Substitutions in a nanobody against a DUF4286 family protein

Target, a DUF4286 family protein from an Acidobacteriota bacterium: MAQIYEVTAVVAEERTAEWETYMADEHIPDVLATGYFAAAFFAKEGNTYTIAYHVDTPEDIDRYLAEHATRLRADVVQRFGDSVQTSRRVLEIVKLSPGK

Starting nanobody (VHH), numbered sequentially along the chain: QVQLQESGGGLVQAGGSLRLSCAASGRTDGIDMTAWFRQTPGKEREFVAAILFGDGRTLYADSVKGRLTISRGNAKNTVSLQMNVLKPDDTAVYYCAAATPDGRQLFDYWGQGTQVTVSS

The two are predicted to dock like this:
């Protein structure tokens, strides 16, 4: 069952431009390079950001968490420390409906 | 549930050393990273150091690199922060924090903090 691995980030106001560049140019590409995610959407409302990673199976999330998540989280901690607060959830995709 | 308890804080003269310890209890098997943060009154909490349990990788803030060393302690479920060549600017409350791979936040577990005071 396809799923979304969703990360919500609240970023200190003075660091939002730095966060956007880091996420777009470094972190999200590094997550995608693990091979466990088919796509990522990176969006915001004010200083609150959502990264939605599309994943094909729950097993892919489990493998990502076991093999990669700690080092990728550590990169965020090293760069931003307490300036970014994140939360995570997993959503099951009920239906994807393309519009046109 | 994980509980964290810091120890080893105190008063020390500039140039001196302290060793902080963080003891974890409860369901500790899931912890995959432990970090130290510090906070001076009126300022935001700042990252100090972290250790990743899987591969032993350590991370340091630039402000402390070369003076502070994070390591796994000899006692079960402990992490130590060796602090050398202390400066008055290192005065802060030091907090231990722990992360799990499936955690909702970067660090879901925090200790109560231990005061380090460095006199000139």
């Amino acid at each position: 069952m396809a799923q979304i691995y969703e990360v919500t980030a609240v970023v200190a106001e003075e660091r939002t431009a730095e966060w956007e560049t880091y996420m777009a140019d470094e972190h999200i590409p590094d997550v995608l390079a693990t091979g466990y995610f088919a796509a990522a959407f990176f969006a915001k409302e004010g200083n609150t950001y959502t990264i939605a990673y599309h994943v094909d199976t729950p097993e892919d999330i489990d493998r990502y968490l076991a093999e990669h998540a700690t080092r990728l989280r550590a990169d965020v901690v090293q760069r931003f420390g307490d300036s970014v607060q994140t939360s995570r959830r997993v959503l099951e995709i009920v239906k994807l409906s393309p519009g046109k | 549930q994980v509980q964290l308890q810091e120890s080893g804080g105190g008063l020390v003269q500039a140039g001196g050393s302290l060793r902080l310890s963080c003891a974890a209890s409860g369901r500790t098997d899931g912890i995959d990273m432990t970090a130290w943060f510090r906070q001076t009154p009126g300022k935001e909490r700042e990252f100090v150091a972290a250790i990743l349990f899987g591969d032993g990788r350590t991370l340091y803030a630039d402000s402390v690199k070369g003076r502070l060393t994070i390591s796994r302690g000899n006692a079960k479920n402990t992490v130590s922060l060796q602090m050398n060549v202390l400066k008055p600017d290192d005065t802060a409350v030091y907090y231990c924090a722990a992360a799990t791979p499936d955690g909702r936040q970067l660090f879901d577990y925090w200790g109560q903090g231990t005061q380090v005071t460095v006199s000139s």

Every structure and binding outcome here was predicted by computation, and none was measured.

Trial 1. G103E was made in CDR3 of the starting design, the first template, where the glycine only grazed target R73 and R88. For this binder, G103E was predicted to hinder binding. The variant could not be placed reliably on the target, so its contacts were unknown. An acid might seem suited to two nearby arginines, but the loop may have needed glycine's small size or backbone freedom.

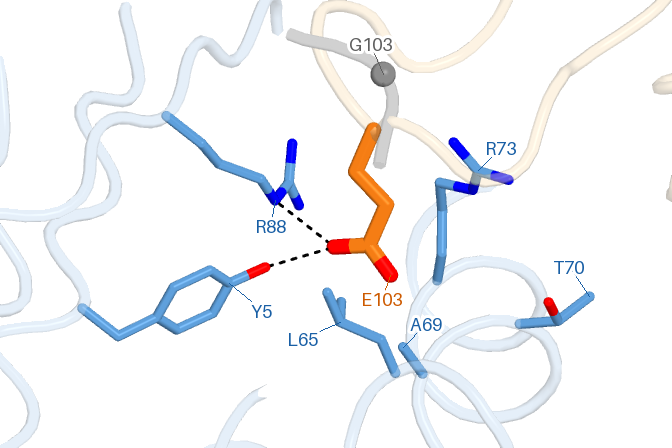
G103E near target R73 and R88, with the old side chain in gray, the new one in orange and target residues in blue. Only one of the repeated predictions is pictured each time, with dashes for its possible hydrogen bonds; the text goes by what most predictions agree on, which may be fewer bonds.

Trial 2. L52T/L106P replaced two leucines: L52 in CDR2 lay against target T70, R71 and A74, and L106 in CDR3 against target R73 and V77. Swapping in the pair left a weaker predicted binder, and the template was kept. No dependable binding geometry emerged. Threonine offers less nonpolar surface and proline restricts the backbone, so either could have loosened the hold on the target helix.

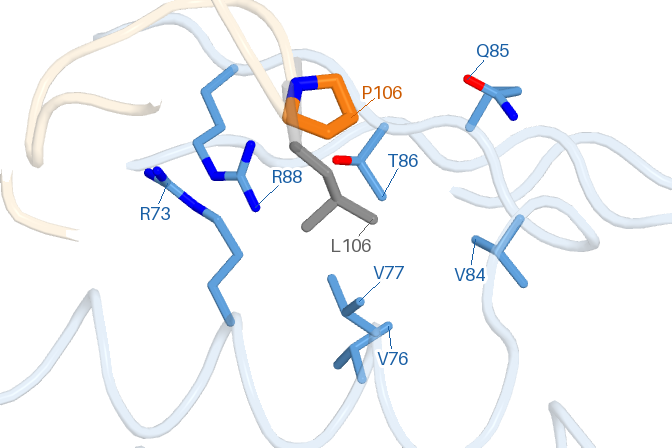
L106P with target R73, V77 and T86 among the surrounding residues.

Trial 3. P101K changed a CDR3 proline whose backbone hydrogen-bonded to target R73. Against the template, it likely tied on predicted binding, and it was not kept. The lysine lost that bond and only brushed target L65 and R73, suggesting that neither the proline ring nor its hydrogen bond was essential.

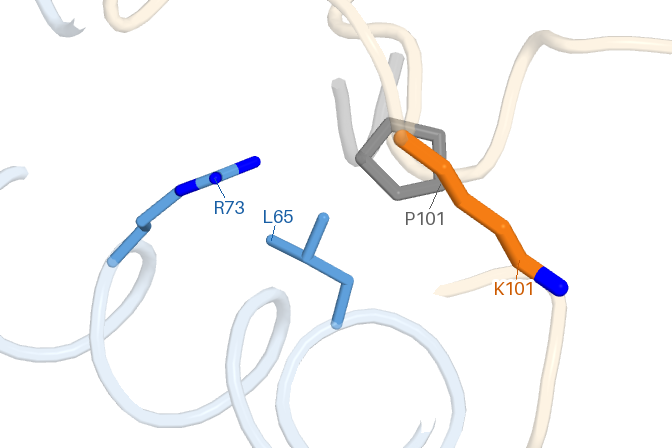
P101K beside target L65 and R73.

Trial 4. G56D put an acid at a CDR2 position with no persistent target contact. In this variant, predicted recognition of the target was about equal to that of the template, which stayed in place. The aspartate found no partner either, and was probably too far from the interface to matter.

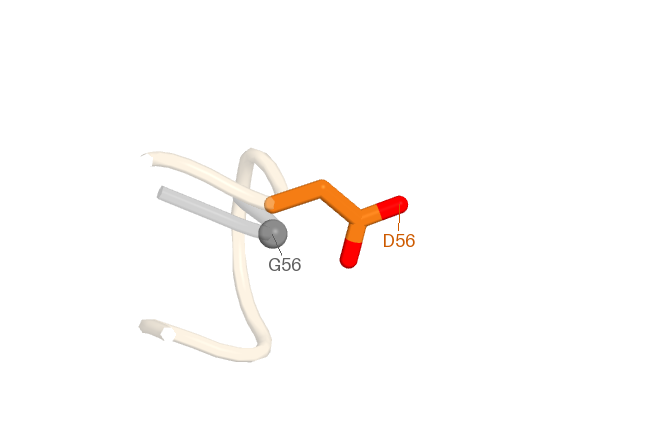
G56D, with no target residue near enough to be drawn.

Trial 5. A99S/L106Q altered CDR3, where A99 had no lasting target contact and L106 rested on target R73 and V77. With both made, binding was predicted to be far better, and the variant became the template. Q106 still packed against target V77 and hydrogen-bonded to both the side chain and backbone of R73, while S99 stayed out of contact. The backbone of binder Q105 also bonded to target R73, although some framework packing on target Q78, G81 and D82 was lost. Glutamine plausibly suited the site by offering methylenes to the valine and an amide to the arginine, but neither substitution was tested alone.

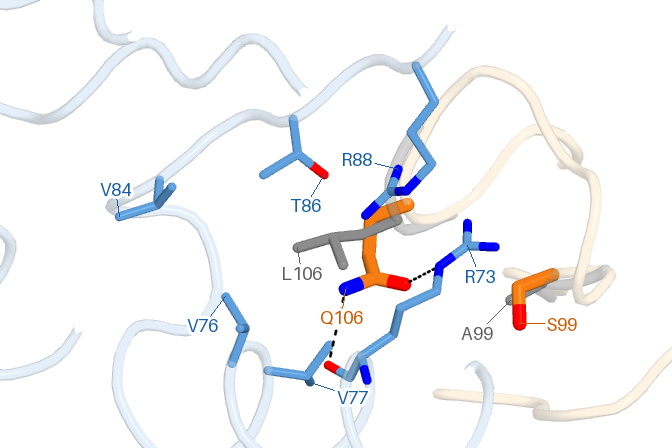
A99S/L106Q with target R73, V77, T86 and R88.

Trial 6. P101K was tried on the A99S/L106Q template, where the proline backbone still bonded to target R73. For this binder too it was computed to be roughly neutral, and it was not adopted. The lysine made only glancing contacts. Target R73 lost its backbone bonds to binder positions 100, 101 and 105, but gained a salt bridge to binder D32 and a hydrogen bond to S99. This exchange of partners may have balanced out.

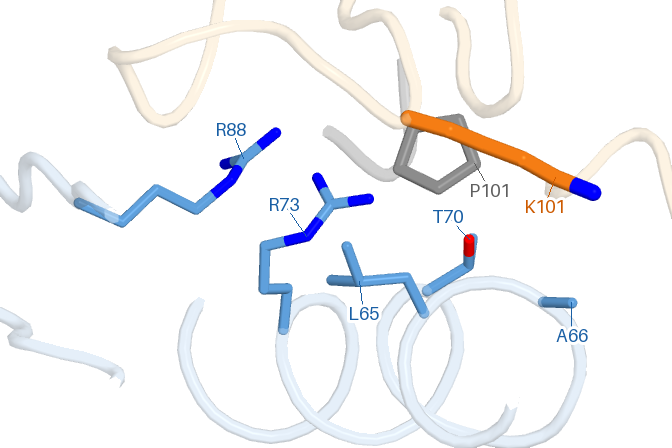
P101K among target L65, A66, T70, R73 and R88.

Trial 7. Q106P removed the CDR3 glutamine that bonded to target R73 and lay against V77. The swap left a far weaker predicted binder and was discarded. Proline only skimmed those residues and target V84 to T86. The nanobody shifted, and binder R104 lost its backbone pairing with target R88. Lacking both a side-chain amide and a backbone NH, the rigid proline probably could not sustain the loop's bound arrangement.

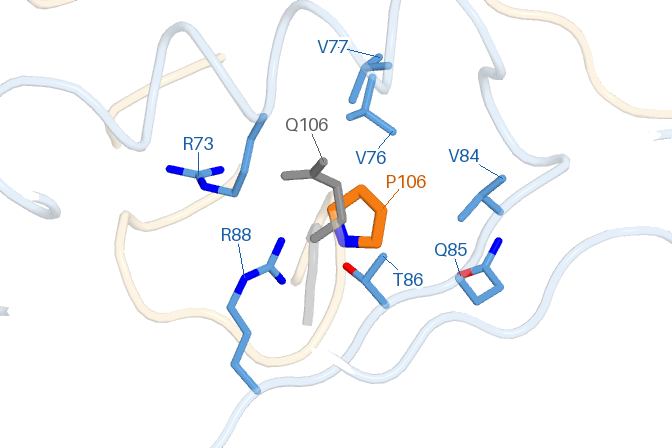
Q106P near target R73, V77, V84, Q85 and T86.

Trial 8. L52V/G103D shortened the CDR2 leucine covering target T70 and A74 and replaced the CDR3 glycine that grazed target R73 and R88. Against the template, the pair lost heavily on predicted binding. V52 scarcely reached the helix, D103 formed no salt bridge, and binder Q105 lost its bond to target R73. Poorer packing, a constrained loop or both could have been responsible.

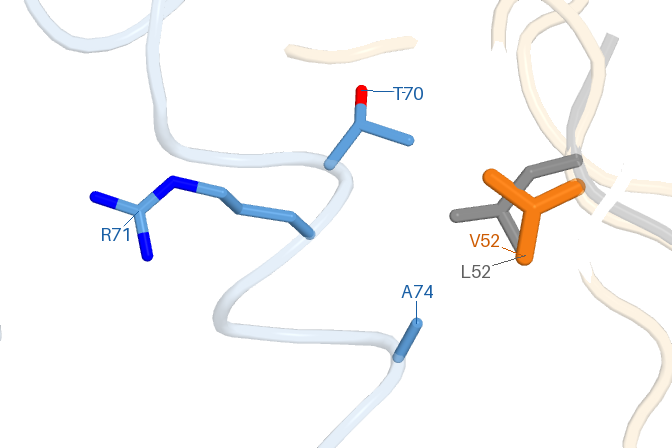
L52V facing target T70, R71 and A74.

Trial 9. G103P changed only that CDR3 glycine, at the edge of target R73 and R88. Modelled recognition of the target was far poorer than in the template. Proline lightly touched R88, and target R73 traded its backbone bonds with binder P101 and Q105 for contacts with D32 and S99. A similar trade had been harmless in trial 6, so restriction of the loop backbone seemed the likelier cause.

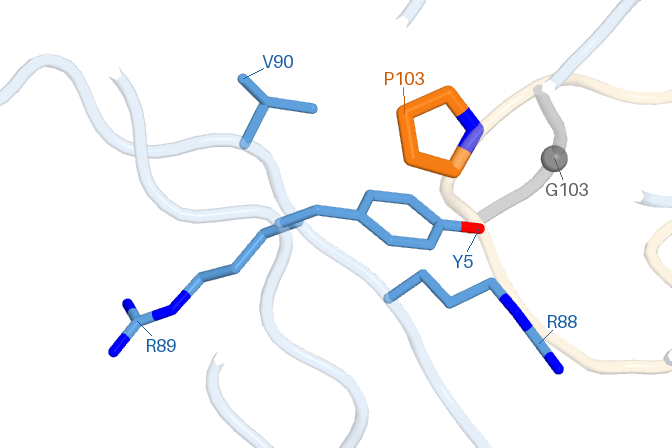
G103P near target Y5, R88, R89 and V90, with the old binder laid onto the new pose.

Trial 10. G103V/Q105T replaced the same lightly contacting glycine along with CDR3 Q105, whose backbone bonded to target R73. With these substitutions, binding was expected to be poorer, and the template stood. V103 packed against target R73 and the T105 backbone bonded to target R88, while binder P101 lost its bond to R73. The result fitted a preference for glycine at 103, even over a side chain that added packing, though threonine may have shared the cost.

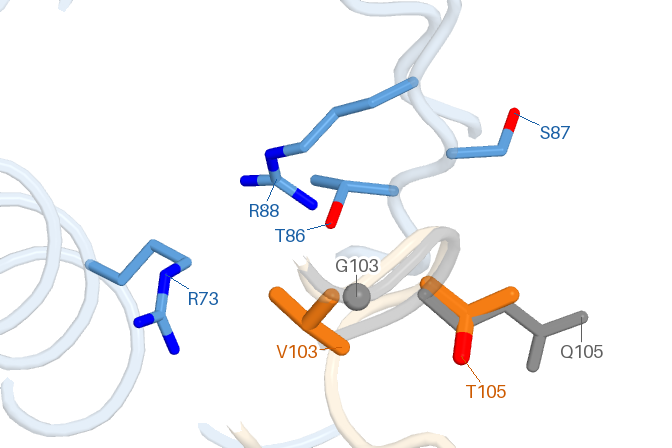
G103V/Q105T alongside target R73, T86, S87 and R88.

Trial 11. P101D placed an acid where the CDR3 proline backbone bonded to target R73. For this binder, it hindered predicted binding. Aspartate had no stable target contact, and R73 again left the backbone of binder T100 and Q105 for D32 and S99. Lysine had caused much the same rearrangement without penalty, so the contacts did not readily explain the difference.

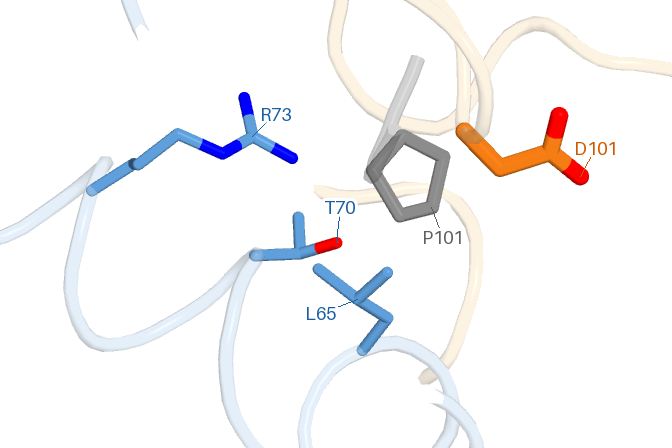
P101D with target L65, T70 and R73.

Trial 12. D32E/L52I lengthened the CDR1 aspartate that hydrogen-bonded and packed with target T70, and reshaped the CDR2 leucine on target T70 and A74. Swapping in both gave a much weaker predicted binder. Each position kept its contacts and E32 added a salt bridge to target R73, while binder Q105 lost its bond to that arginine. These small changes did not account for so large a drop. Exact side-chain shape may have mattered at one or both sites.

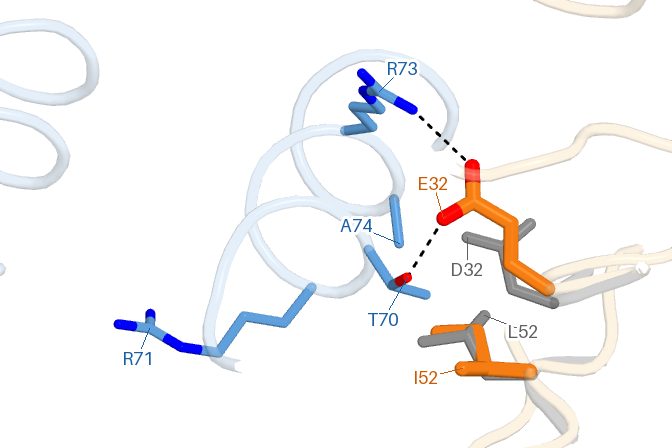
D32E/L52I against target T70, R71, R73 and A74.

Trial 13. L59I/Q106E changed the CDR2 leucine lying on target A74 and Q78 and the CDR3 glutamine engaging target R73 and V77. Against the template, the pair was predicted to lose on binding. I59 kept the same partners. E106 still touched target V77 and bonded through its backbone to R73 and T86, but made no salt bridge, and binder M33 came off target A74. A carboxylate cannot donate hydrogen bonds as an amide does, which may have contributed, although L59I could not be ruled out.

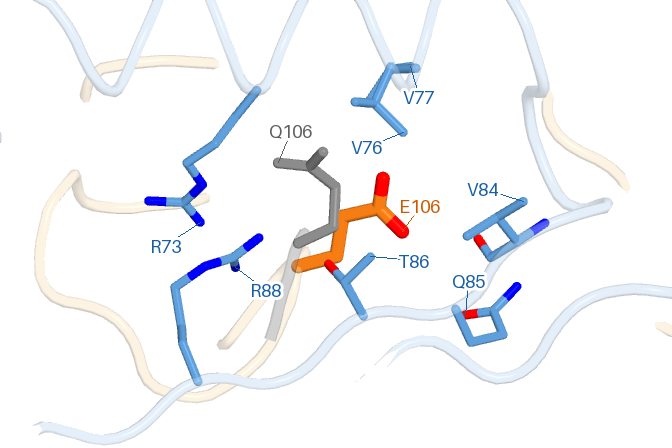
Q106E near target R73, V77 and T86.

Trial 14. R104L replaced a CDR3 arginine that bonded to the backbone of target R88 through both its own backbone and its side chain. In this variant, computed recognition was poorer than in the template. Leucine preserved only the backbone pairing, and binder G103 took over from Q105 in bonding to target R73. The edge of the target strand probably favored a side chain able to donate a hydrogen bond.

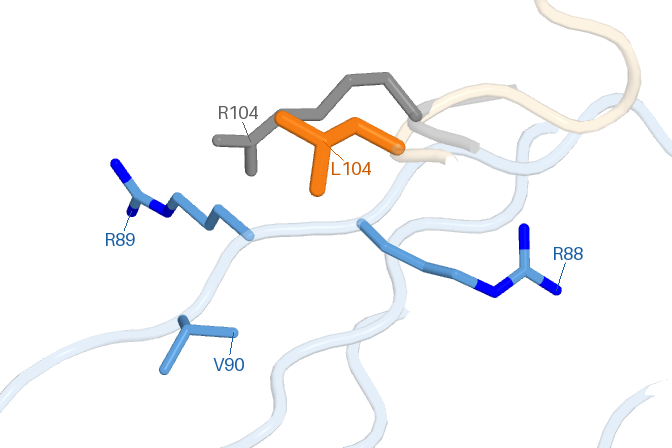
R104L next to target R88, R89 and V90.

Trial 15. F53S removed a CDR2 aromatic ring that had no sustained contact with the target. With this substitution, binding was predicted to be better, and it joined A99S/L106Q in the template. Serine made no steady contact either. In the framework, the backbone of binder F47 gained a hydrogen bond to target D82, while binder R45 lost its salt bridge to that residue. The benefit was presumably indirect, perhaps a change in how CDR2 settled.

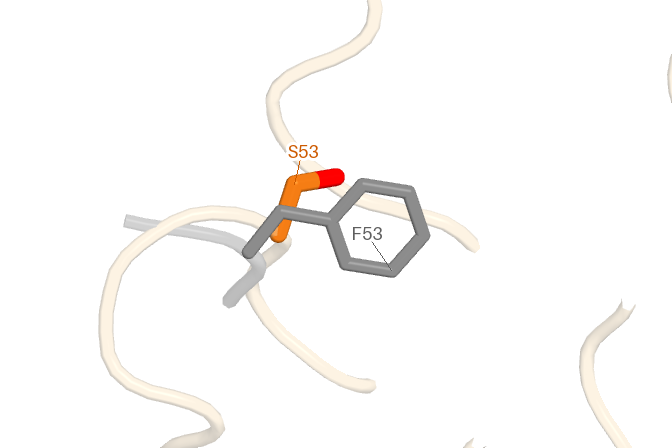
F53S, with no target residue within drawing range.

Trial 16. P101I/Q106E was made in CDR3 of this new template, where P101 packed against target L65 and bonded to R73, and Q106 retained only its packing on target V77. For this binder, the pair was predicted to hinder binding severely, and it was dropped. I101 kept the proline's contacts, whereas E106 left target V77 and paired with the backbone of T86. As in trial 13, a charge beside the nonpolar valine may have been unfavorable, but Q106E was never tested alone.

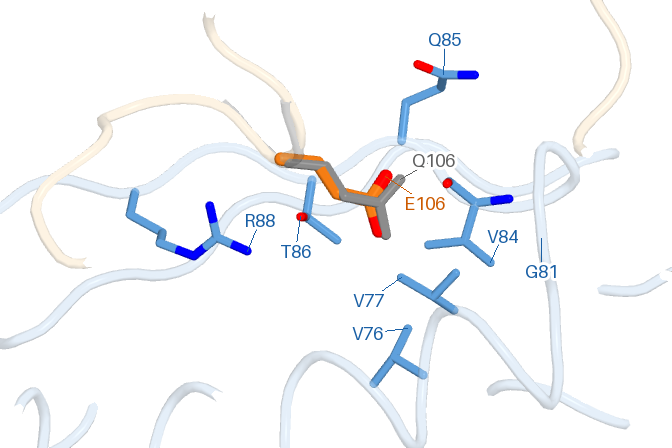
Q106E with target V77, V84 and T86.

The best design was F53S/A99S/L106Q, from trial 15. It had a confidently modelled interface and was predicted to bind far better than the starting nanobody.

Final sequence: QVQLQESGGGLVQAGGSLRLSCAASGRTDGIDMTAWFRQTPGKEREFVAAILSGDGRTLYADSVKGRLTISRGNAKNTVSLQMNVLKPDDTAVYYCAASTPDGRQQFDYWGQGTQVTVSS

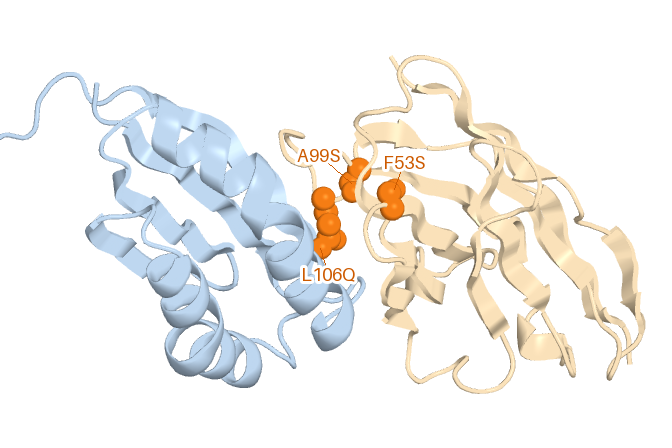
The whole final complex, with the target in pale blue, the binder in pale orange and the F53S, A99S and L106Q side chains as orange spheres.

The predictions favored a binder that covered the target helix from T70 to Q78 with nonpolar side chains: binder M33, L52 and L59 around target A74, and binder F47 on target V77 and G81. Polar contacts flanked this patch, with binder D32 bonding to target T70 and binder R57 pairing with target D75. CDR3 worked largely through its backbone, with T100 and P101 bonding to target R73 and R104 to target R88. The preferred binder residues were a neutral glutamine at 106 against target V77, introduced together with serine at 99, a flexible glycine at 103, arginine over leucine at 104, and a small polar serine over phenylalanine at 53.

The predictions disfavored every variant that replaced binder G103, as well as proline at 106 and aspartate at 101. Glutamate at 106 and changes to D32, L52 or L59 also looked risky, though each was seen only in a pair. Acids placed near target R73 and R88 never improved predicted binding, which suggested that close fit and loop shape mattered more to this target than added opposite charge.